# Mutational refinement of a nanobody against the antiterminator Rof

The target was the transcriptional antiterminator Rof from Gammaproteobacteria: MSSDYTPIACALHDEYEIAVMHLQPLHLCWKEVDGSRGEADVLPVDIEVKNGEEFLVVKLKQADAVKHIRLDRIVSHK

The starting binder was a 122-residue nanobody: QVQLQESGGGSVQPGGSLTLSCAASGYLSSIDIVGWFRQAPGKENEGVAAINIASGGATYADSVKGRFTISRDNAKDTVYLRMNSLKPEDTAIYYCASALFDPSLDPWVPYWGQGTQVTVSS

Modelled complex:
Amino acid sequence: MSSDYTPIACALHDEYEIAVMHLQPLHLCWKEVDGSRGEADVLPVDIEVKNGEEFLVVKLKQADAVKHIRLDRIVSHK
Amino acid sequence: QVQLQESGGGSVQPGGSLTLSCAASGYLSSIDIVGWFRQAPGKENEGVAAINIASGGATYADSVKGRFTISRDNAKDTVYLRMNSLKPEDTAIYYCASALFDPSLDPWVPYWGQGTQVTVSS
């Protein structure tokens, strides 16, 4: 049960799907669970639904691993 | 350097099927994501489907959901786009493209194939 997850607008979800399909890097700013902020150039590689929550799966420039960012925690993209 | 070769294009009737192939011989396992794109006459380039090579997770444009299936065969270093129930509006040049992580390069500059023509006659 997620007590604080809010699904994002369909149009915004479509923007992330388009970025994945276009192999389009994004400049993301997001909120971490601990209240800190992340900001990076990322490659969106998937959208995943897990336990009713939706995540953008990204590769970070300095990392050889993926990061899962819950869609409602993304502050800005571009 | 990653090189991609498309094949499988052709002409079909509405309702027909084609399977496109994108060969990434020797390099597929080092690629993060492969996408299929299309450009119809007079239209902007449109992403059709993409597959995460590590996970196999696939993403599709709304216009092709339920009709197209993207898949990978890592043993053959090949990504496929199976296209069913083709419509005249699917007529386009189809390109495969890849992105890979390389910390020594400007990351995620796409590597493109040459394109293959798909024509669905009305």

The site on Rof comprised a helical stretch bearing Asp14, Glu17, Val20, Met21 and His22, loop residues Leu23 and Pro25, a strand region from Asp41 to Glu48, and Lys59 with the loop that follows it. Initially, the nanobody's Ile33, Phe37, Ala50 and Thr59 covered the hydrophobic area around target Val20, Met21 and Leu23, while its Asp32, Phe101 and Trp108 lay near target Lys59 and Lys61. Both chains are numbered sequentially, without an antibody numbering scheme.

All structures and binding effects described here were computed rather than measured. Each round added two nanobody mutations to the current lead and was judged against it, so neither mutation could be assessed alone.

## Round 1: Phe101 to Tyr and Ser104 to Ala

Mutating Phe101 to Tyr and Ser104 to Ala, both in CDR3, increased predicted affinity, and both were carried forward. Phe101 had rested against target Lys59, Lys61 and Ala63, whereas the tyrosine lay against Lys61 and Gln62, a polar setting that may suit its hydroxyl. Binder Ala99 also gained contact with target Leu43. Position 104 made no lasting contact in either form.

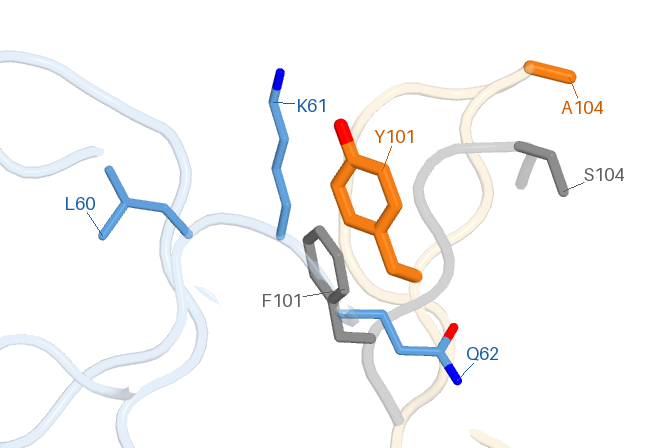
Phe101 to Tyr and Ser104 to Ala near target Leu60, Lys61 and Gln62, with the old binder laid onto the new pose (old side chains gray, new ones orange, target residues blue). The close-ups each come from a single predicted structure, whose polar contacts are dashed; some don't hold up in repeat predictions, and the text doesn't count them.

## Round 2: Asp32 to Gln and Gly57 to Arg

Asp32 to Gln in CDR1, with Gly57 to Arg in CDR2, was expected to reduce affinity and was not kept. The neutral glutamine still touched target Lys59 but lost the salt bridge to it. Arg57 formed new salt bridges with target Asp46 and Glu48, which apparently did not compensate. Binder Ala99 and Tyr101 also lost contact with target Leu43 and Gln62, respectively.

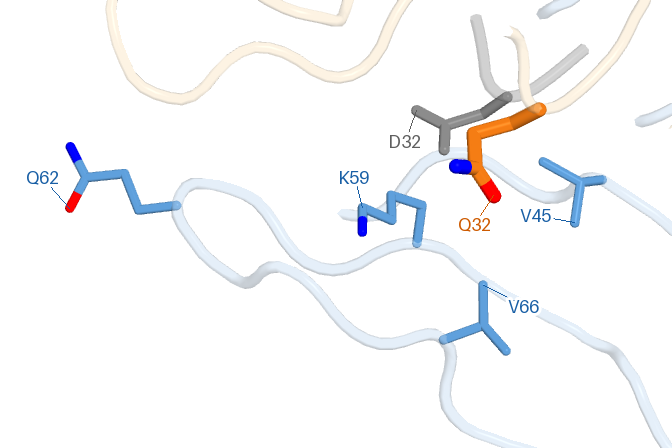
Asp32 to Gln, shown with target Val45, Lys59, Gln62 and Val66.

## Round 3: Ala50 to Val and Ser55 to Val

The CDR2 pair Ala50 to Val and Ser55 to Val was predicted to be severely damaging, and the current lead stood. No reliable complex emerged. Ala50 had sat against target Val20, where a branched side chain may not fit, and Ser55 had grazed target Asp46, a poor partner for a nonpolar group.

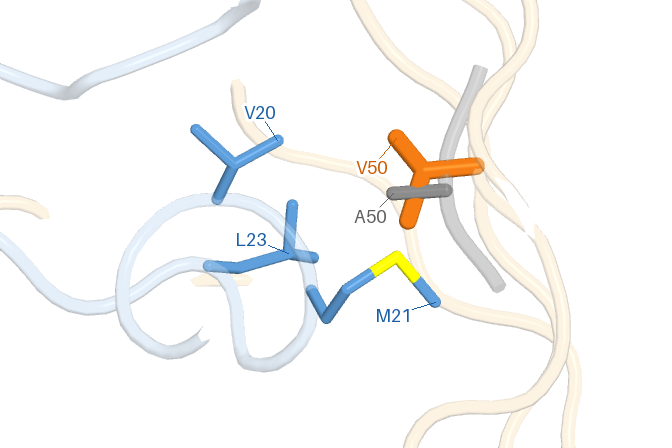
Ala50 to Val beside target Val20, Met21 and Leu23.

## Round 4: Asp32 to Phe and Tyr101 to Leu

Predicted affinity decreased with Asp32 to Phe and Tyr101 to Leu, and both were discarded. Phe32 made no steady contact, forfeiting the salt bridge to target Lys59. Leu101 touched that lysine instead of Lys61 and Gln62, while binder Trp108 lost contact with it. Nonpolar replacements seemed ill matched to this charged region.

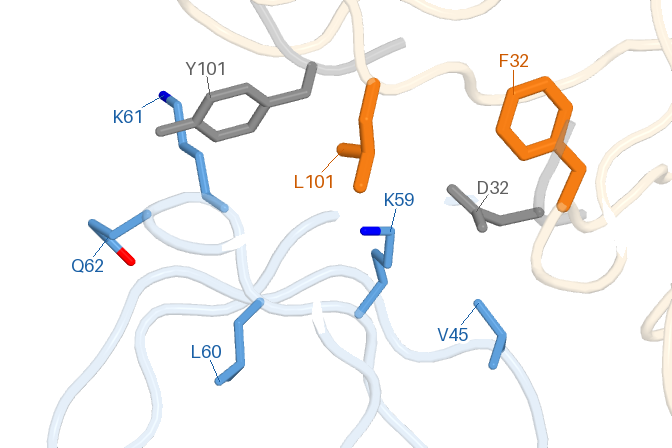
Tyr101 to Leu and Asp32 to Phe, with target Val45 and Lys59 through Gln62.

## Round 5: Ile33 to Pro and Tyr101 to Lys

Ile33 to Pro, combined with Tyr101 to Lys, was expected to reduce affinity sharply and was rejected. The variant could not be placed on Rof with confidence. Ile33 had packed against target Val20, Leu23 and Val45, and proline may have both reduced that coverage and distorted CDR1. Lys101 would also have brought positive charge near target Lys61.

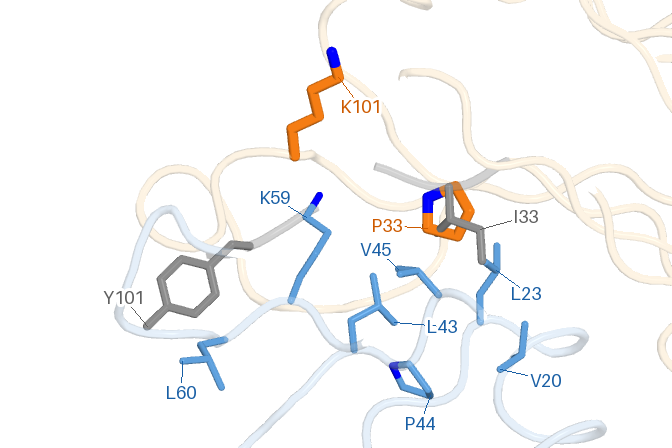
Ile33 to Pro and Tyr101 to Lys, with target Val20, Leu23, Val45 and Lys59 among the residues drawn.

## Round 6: Asp32 to Val and Trp108 to Val

A large decrease in predicted affinity followed Asp32 to Val and Trp108 to Val, leaving the current lead unchanged. The binding mode became uncertain. In CDR3, Trp108 had spanned target Pro25, Val42, Leu43, Lys59 and Lys61, a surface probably too broad for valine. Val32 also lacked the charge to pair with target Lys59.

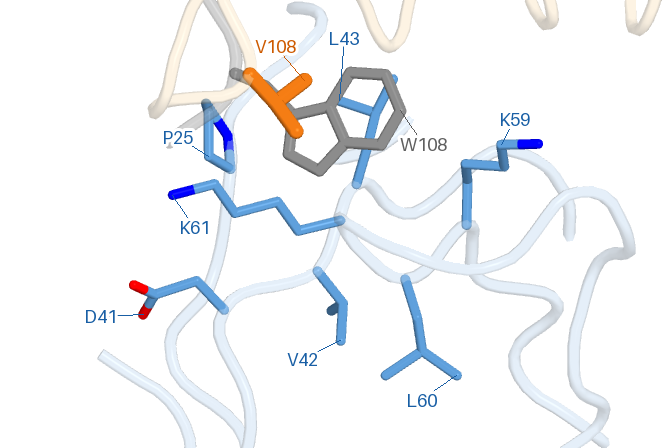
Trp108 to Val amid target Pro25, Asp41 through Leu43, and Lys59 through Lys61.

## Round 7: Asp106 to Asn and Pro107 to Lys

Asp106 to Asn and Pro107 to Lys, neighbours in CDR3, were together predicted to be advantageous and entered the current lead. Neither original residue had consistently touched Rof. Asn106 now hydrogen-bonded to target Lys61, although binder Tyr101 lost contact with target Gln62. Lys107 made no steady contact, so any contribution was presumably indirect, perhaps through loop shape.

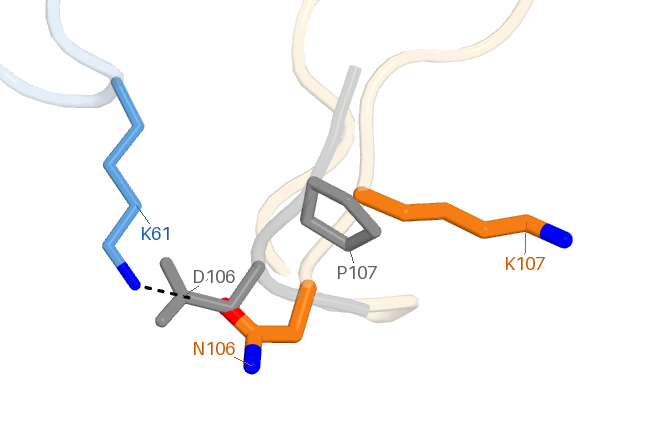
Asp106 to Asn and Pro107 to Lys, shown with target Lys61.

## Round 8: Gly57 to Arg and Ala97 to Tyr

Pairing Gly57 to Arg with Ala97 to Tyr greatly decreased predicted affinity, and neither was retained. No dependable pose was found. Gly57 had only brushed target Asp46, as Ala97 in CDR3 had target Leu23. Because Arg57 had been accommodated in round 2, crowding by the tyrosine was a plausible cause, though arginine was never part of an improved design.

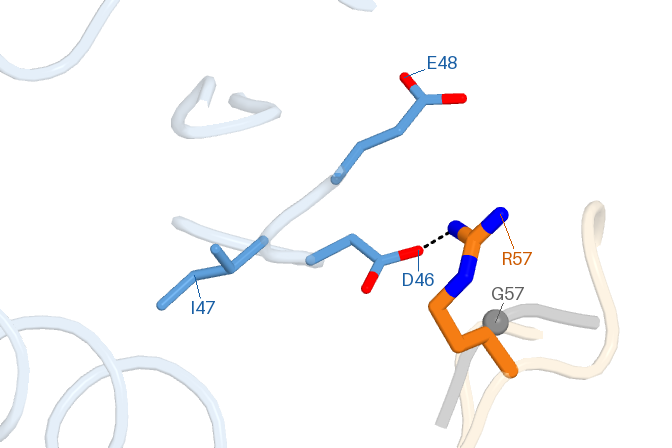
Gly57 to Arg near target Asp46, Ile47 and Glu48.

## Round 9: Asp32 to Ser and Gly35 to Tyr

The CDR1 mutations Asp32 to Ser and Gly35 to Tyr were predicted to be highly damaging and were dropped. The complex was no longer modelled convincingly. Serine could not reproduce the salt bridge to target Lys59. Gly35 had lain just within reach of target Leu23, probably with too little room for an aromatic ring.

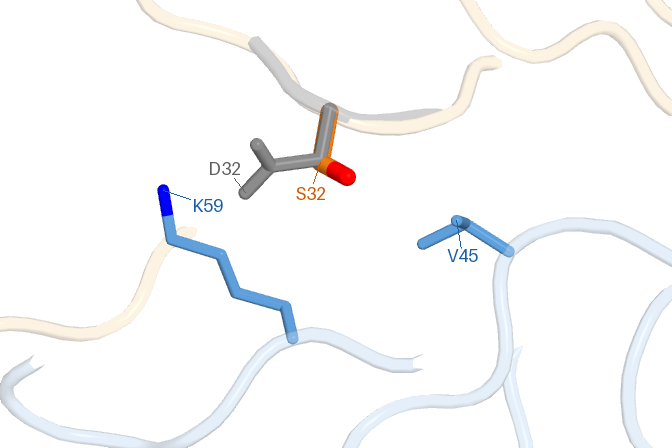
Asp32 to Ser near target Val45 and Lys59, with the variant laid onto the earlier design's pose.

## Round 10: Gly35 to Ser and Tyr101 to Glu

Gly35 to Ser with Tyr101 to Glu was expected to enhance affinity, and this variant became the current lead. Ser35 packed against target Leu23 and hydrogen-bonded to the backbone of target Met21, suggesting that a small polar group fitted where glycine had offered little. Glu101 kept the tyrosine's contact with target Lys61 and added contact with Gln62, including a hydrogen bond to its backbone. Its charge may have suited the nearby lysines, although no salt bridge appeared.

Elsewhere, binder Ala50 gained contact with target Met21. Against these gains, binder Asn106 was left bonding to target Lys61 only through backbone, Trp108 lost target Lys59, and binder Asp62 again approached the like charges of target Asp14 and Glu17.

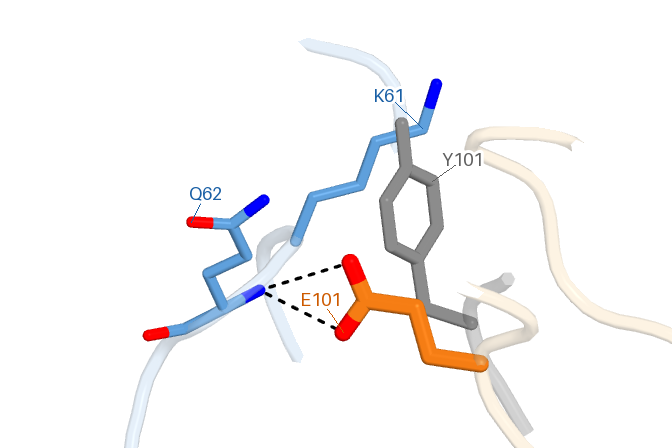
Tyr101 to Glu beside target Lys61 and Gln62.

## Round 11: Asn52 to Asp and Ala99 to Pro

Predicted affinity fell steeply with Asn52 to Asp and Ala99 to Pro, so the current lead was retained. The variant had no trustworthy pose. Asn52 in CDR2 had hydrogen-bonded to target Asp46, which an aspartate would probably repel. Proline may also have bent CDR3 where Ala99 had met target Leu43.

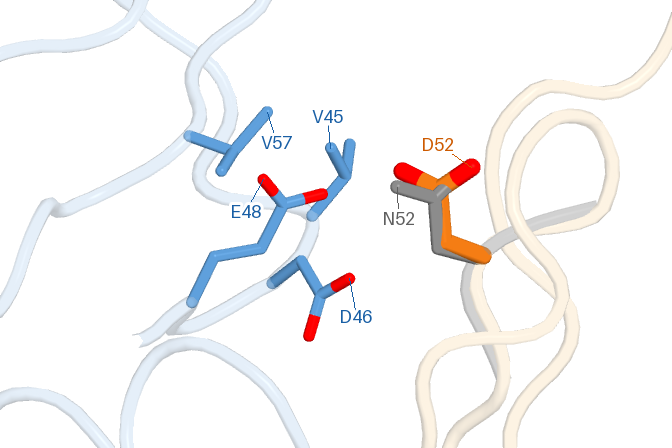
Asn52 to Asp near target Val45, Asp46, Glu48 and Val57, with the variant laid onto the earlier design's pose.

## Round 12: Ser98 to Asn and Glu101 to Gly

Ser98 to Asn and Glu101 to Gly, both in CDR3, were expected to reduce affinity markedly and were set aside. Asn98, like the serine, only skimmed target Leu23. Gly101 lost the contacts with target Lys61 and Gln62, including the hydrogen bond, and binder Ala99 no longer reached target Leu43. The glutamate may therefore have helped to hold the loop in place.

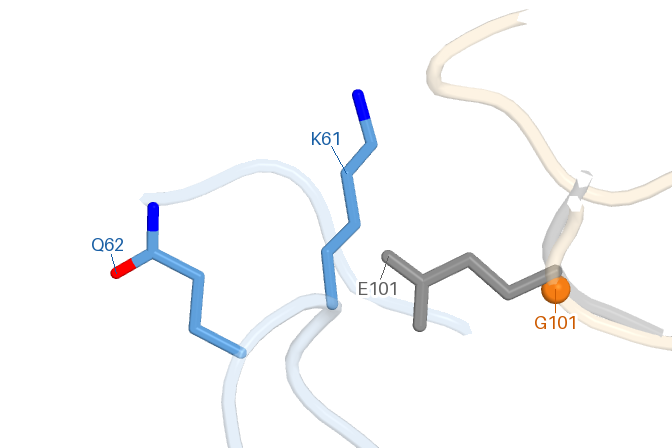
Glu101 to Gly, shown with target Lys61 and Gln62.

## Round 13: Glu101 to Lys and Asn106 to Gly

Glu101 to Lys together with Asn106 to Gly was predicted to be strongly damaging and was not adopted. Its placement on Rof was unresolved. The charge reversal probably opposed target Lys61, while glycine may have loosened the segment where Asn106 had formed a backbone hydrogen bond with that lysine.

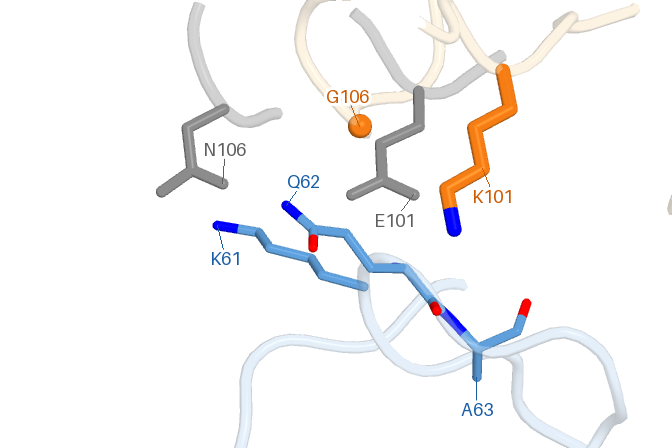
Glu101 to Lys and Asn106 to Gly near target Lys61, Gln62 and Ala63, with the variant laid onto the earlier design's pose.

## Round 14: Ser35 to Asp and Asn52 to Tyr

With Ser35 to Asp and Asn52 to Tyr, predicted affinity decreased substantially, and the current lead remained. No credible complex was obtained. Aspartate would have placed a charge against target Leu23 and could not donate a hydrogen bond to the Met21 backbone. Tyrosine was probably too long to preserve the bond from binder Asn52 to target Asp46.

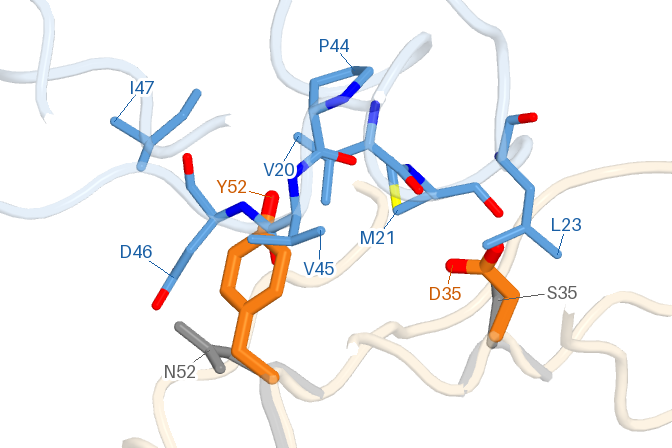
Asn52 to Tyr and Ser35 to Asp near target Met21, Leu23 and Asp46, with the variant laid onto the earlier design's pose.

## Round 15: Ser35 to Tyr and Ser55 to Glu

Ser35 to Tyr and Ser55 to Glu were expected to reduce affinity greatly, and both were rejected. As in round 9, a variant carrying Tyr35 lacked a well-defined pose, consistent with limited space beside target Met21 and Leu23. Glu55 also replaced a hydrogen bond to target Asp46 with a likely repulsion.

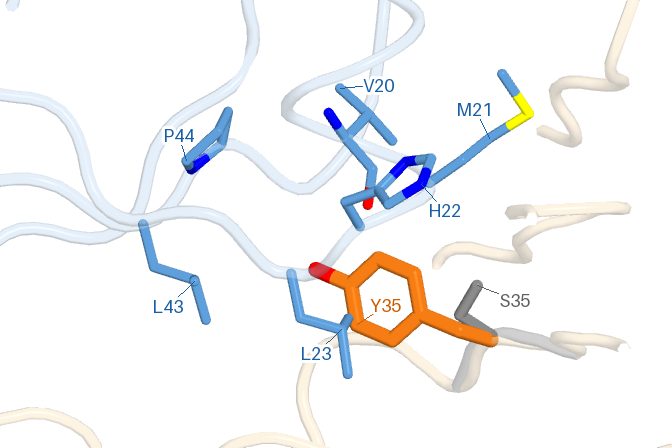
Ser35 to Tyr near target Val20 through Leu23, Leu43 and Pro44, with the variant laid onto the earlier design's pose.

## Round 16: Asp32 to Ser and Trp108 to Arg

Combining Asp32 to Ser with Trp108 to Arg was predicted to be very damaging, and the current lead was kept. The model did not settle on a binding mode. Trp108 had covered target Pro25, Asp41, Val42, Leu43, Leu60 and Lys61, and arginine probably matched this largely nonpolar surface poorly. Ser32 again removed the acidic partner of target Lys59.

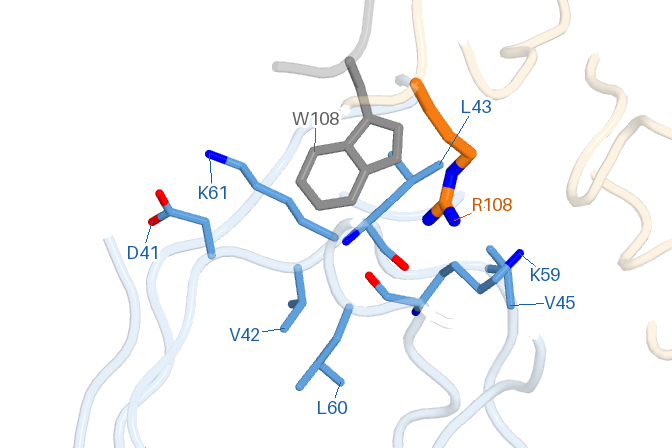
Trp108 to Arg near target Asp41 through Leu43 and Lys59 through Lys61, with the variant laid onto the earlier design's pose.

## Round 17: Ile33 to Thr and Glu101 to Lys

Ile33 to Thr with Glu101 to Lys caused a large drop in predicted affinity and was not carried forward. The pose was again doubtful. Threonine offered less hydrophobic surface to target Val20, Leu23 and Val45. Its own effect was unclear, however, because Lys101, probably repelled by target Lys61, had accompanied similar losses in rounds 5 and 13.

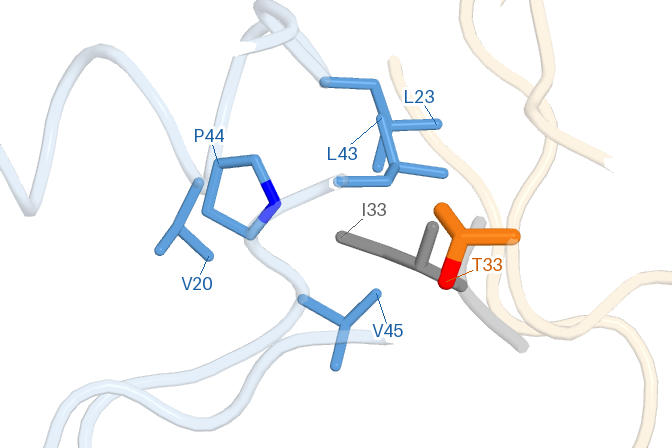
Ile33 to Thr among target Val20, Leu23, Leu43, Pro44 and Val45.

## Round 18: Thr59 to Trp and Asn106 to Lys

Thr59 to Trp in CDR2, with Asn106 to Lys, was expected to reduce affinity considerably and was discarded. Trp59 kept contact with target Glu17 and Val20 but exchanged Met21 for Asp46. Binder Ala61 also lost target Met21, and binder Asn52 bonded to the target Val45 backbone instead of Asp46. The bulky ring may have shifted the interface, outweighing new contacts by binder Asp32 and Trp108. Lys106 preserved the backbone hydrogen bond to target Lys61 but brought a like charge near it.

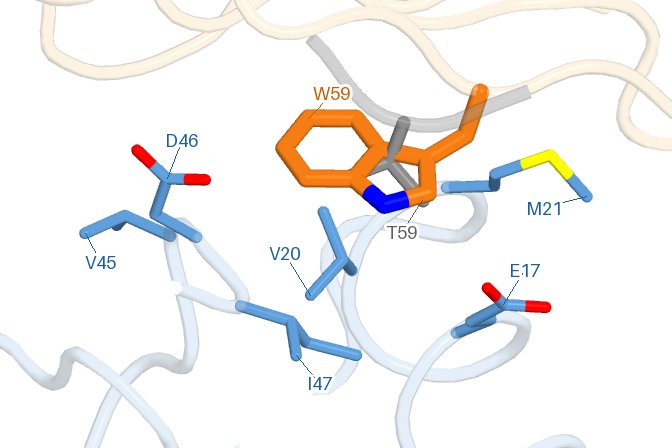
Thr59 to Trp with target Glu17, Val20, Met21 and Val45 through Ile47.

## The resulting design and the preferences of the site

The best design came from round 10 and carried Gly35 to Ser, Phe101 to Glu, Ser104 to Ala, Asp106 to Asn and Pro107 to Lys. Its predicted affinity was far higher than that of the starting nanobody, and its interface was modelled with confidence.

Its sequence was: QVQLQESGGGSVQPGGSLTLSCAASGYLSSIDIVSWFRQAPGKENEGVAAINIASGGATYADSVKGRFTISRDNAKDTVYLRMNSLKPEDTAIYYCASALEDPALNKWVPYWGQGTQVTVSS

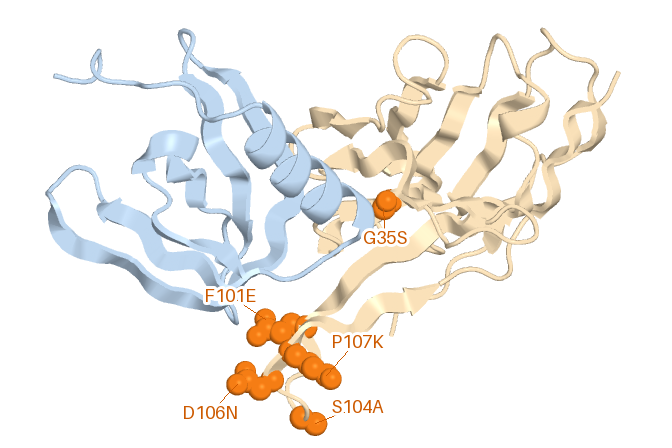
The whole final complex, with the target pale blue, the binder pale orange and side chains that differ from the start as orange spheres.

The predictions favored hydrophobic coverage of the target's nonpolar surface, with binder Ile33 against Val20, Leu23 and Val45, and the broad ring of binder Trp108 over Pro25, Val42 and Leu43. Around target Met21 and Leu23 they favored small residues, namely the hydrogen-bonding Ser35, along with Ala50 and Thr59. Binder framework positions that were never varied completed the interface: Phe37 and Gly47 met target His22, and Lys65 paired with target Glu17.

At the polar edges, the predictions favored binder Asp32 opposite target Lys59, a side chain able to hydrogen-bond at position 101, as glutamate did with target Gln62, and neutral Asn106 near target Lys61. Target Asp46 was served by the small neutral donors Asn52 and Ser55.

Although paired mutations left individual effects uncertain, the predictions argued against removing the acid at binder position 32, placing lysine at 101 or 106, adding acids at 35, 52 or 55, enlarging 50, 59 or 97, putting aromatic rings at 35 or 52, introducing proline at 33 or 99, and replacing Trp108 with a small or charged residue.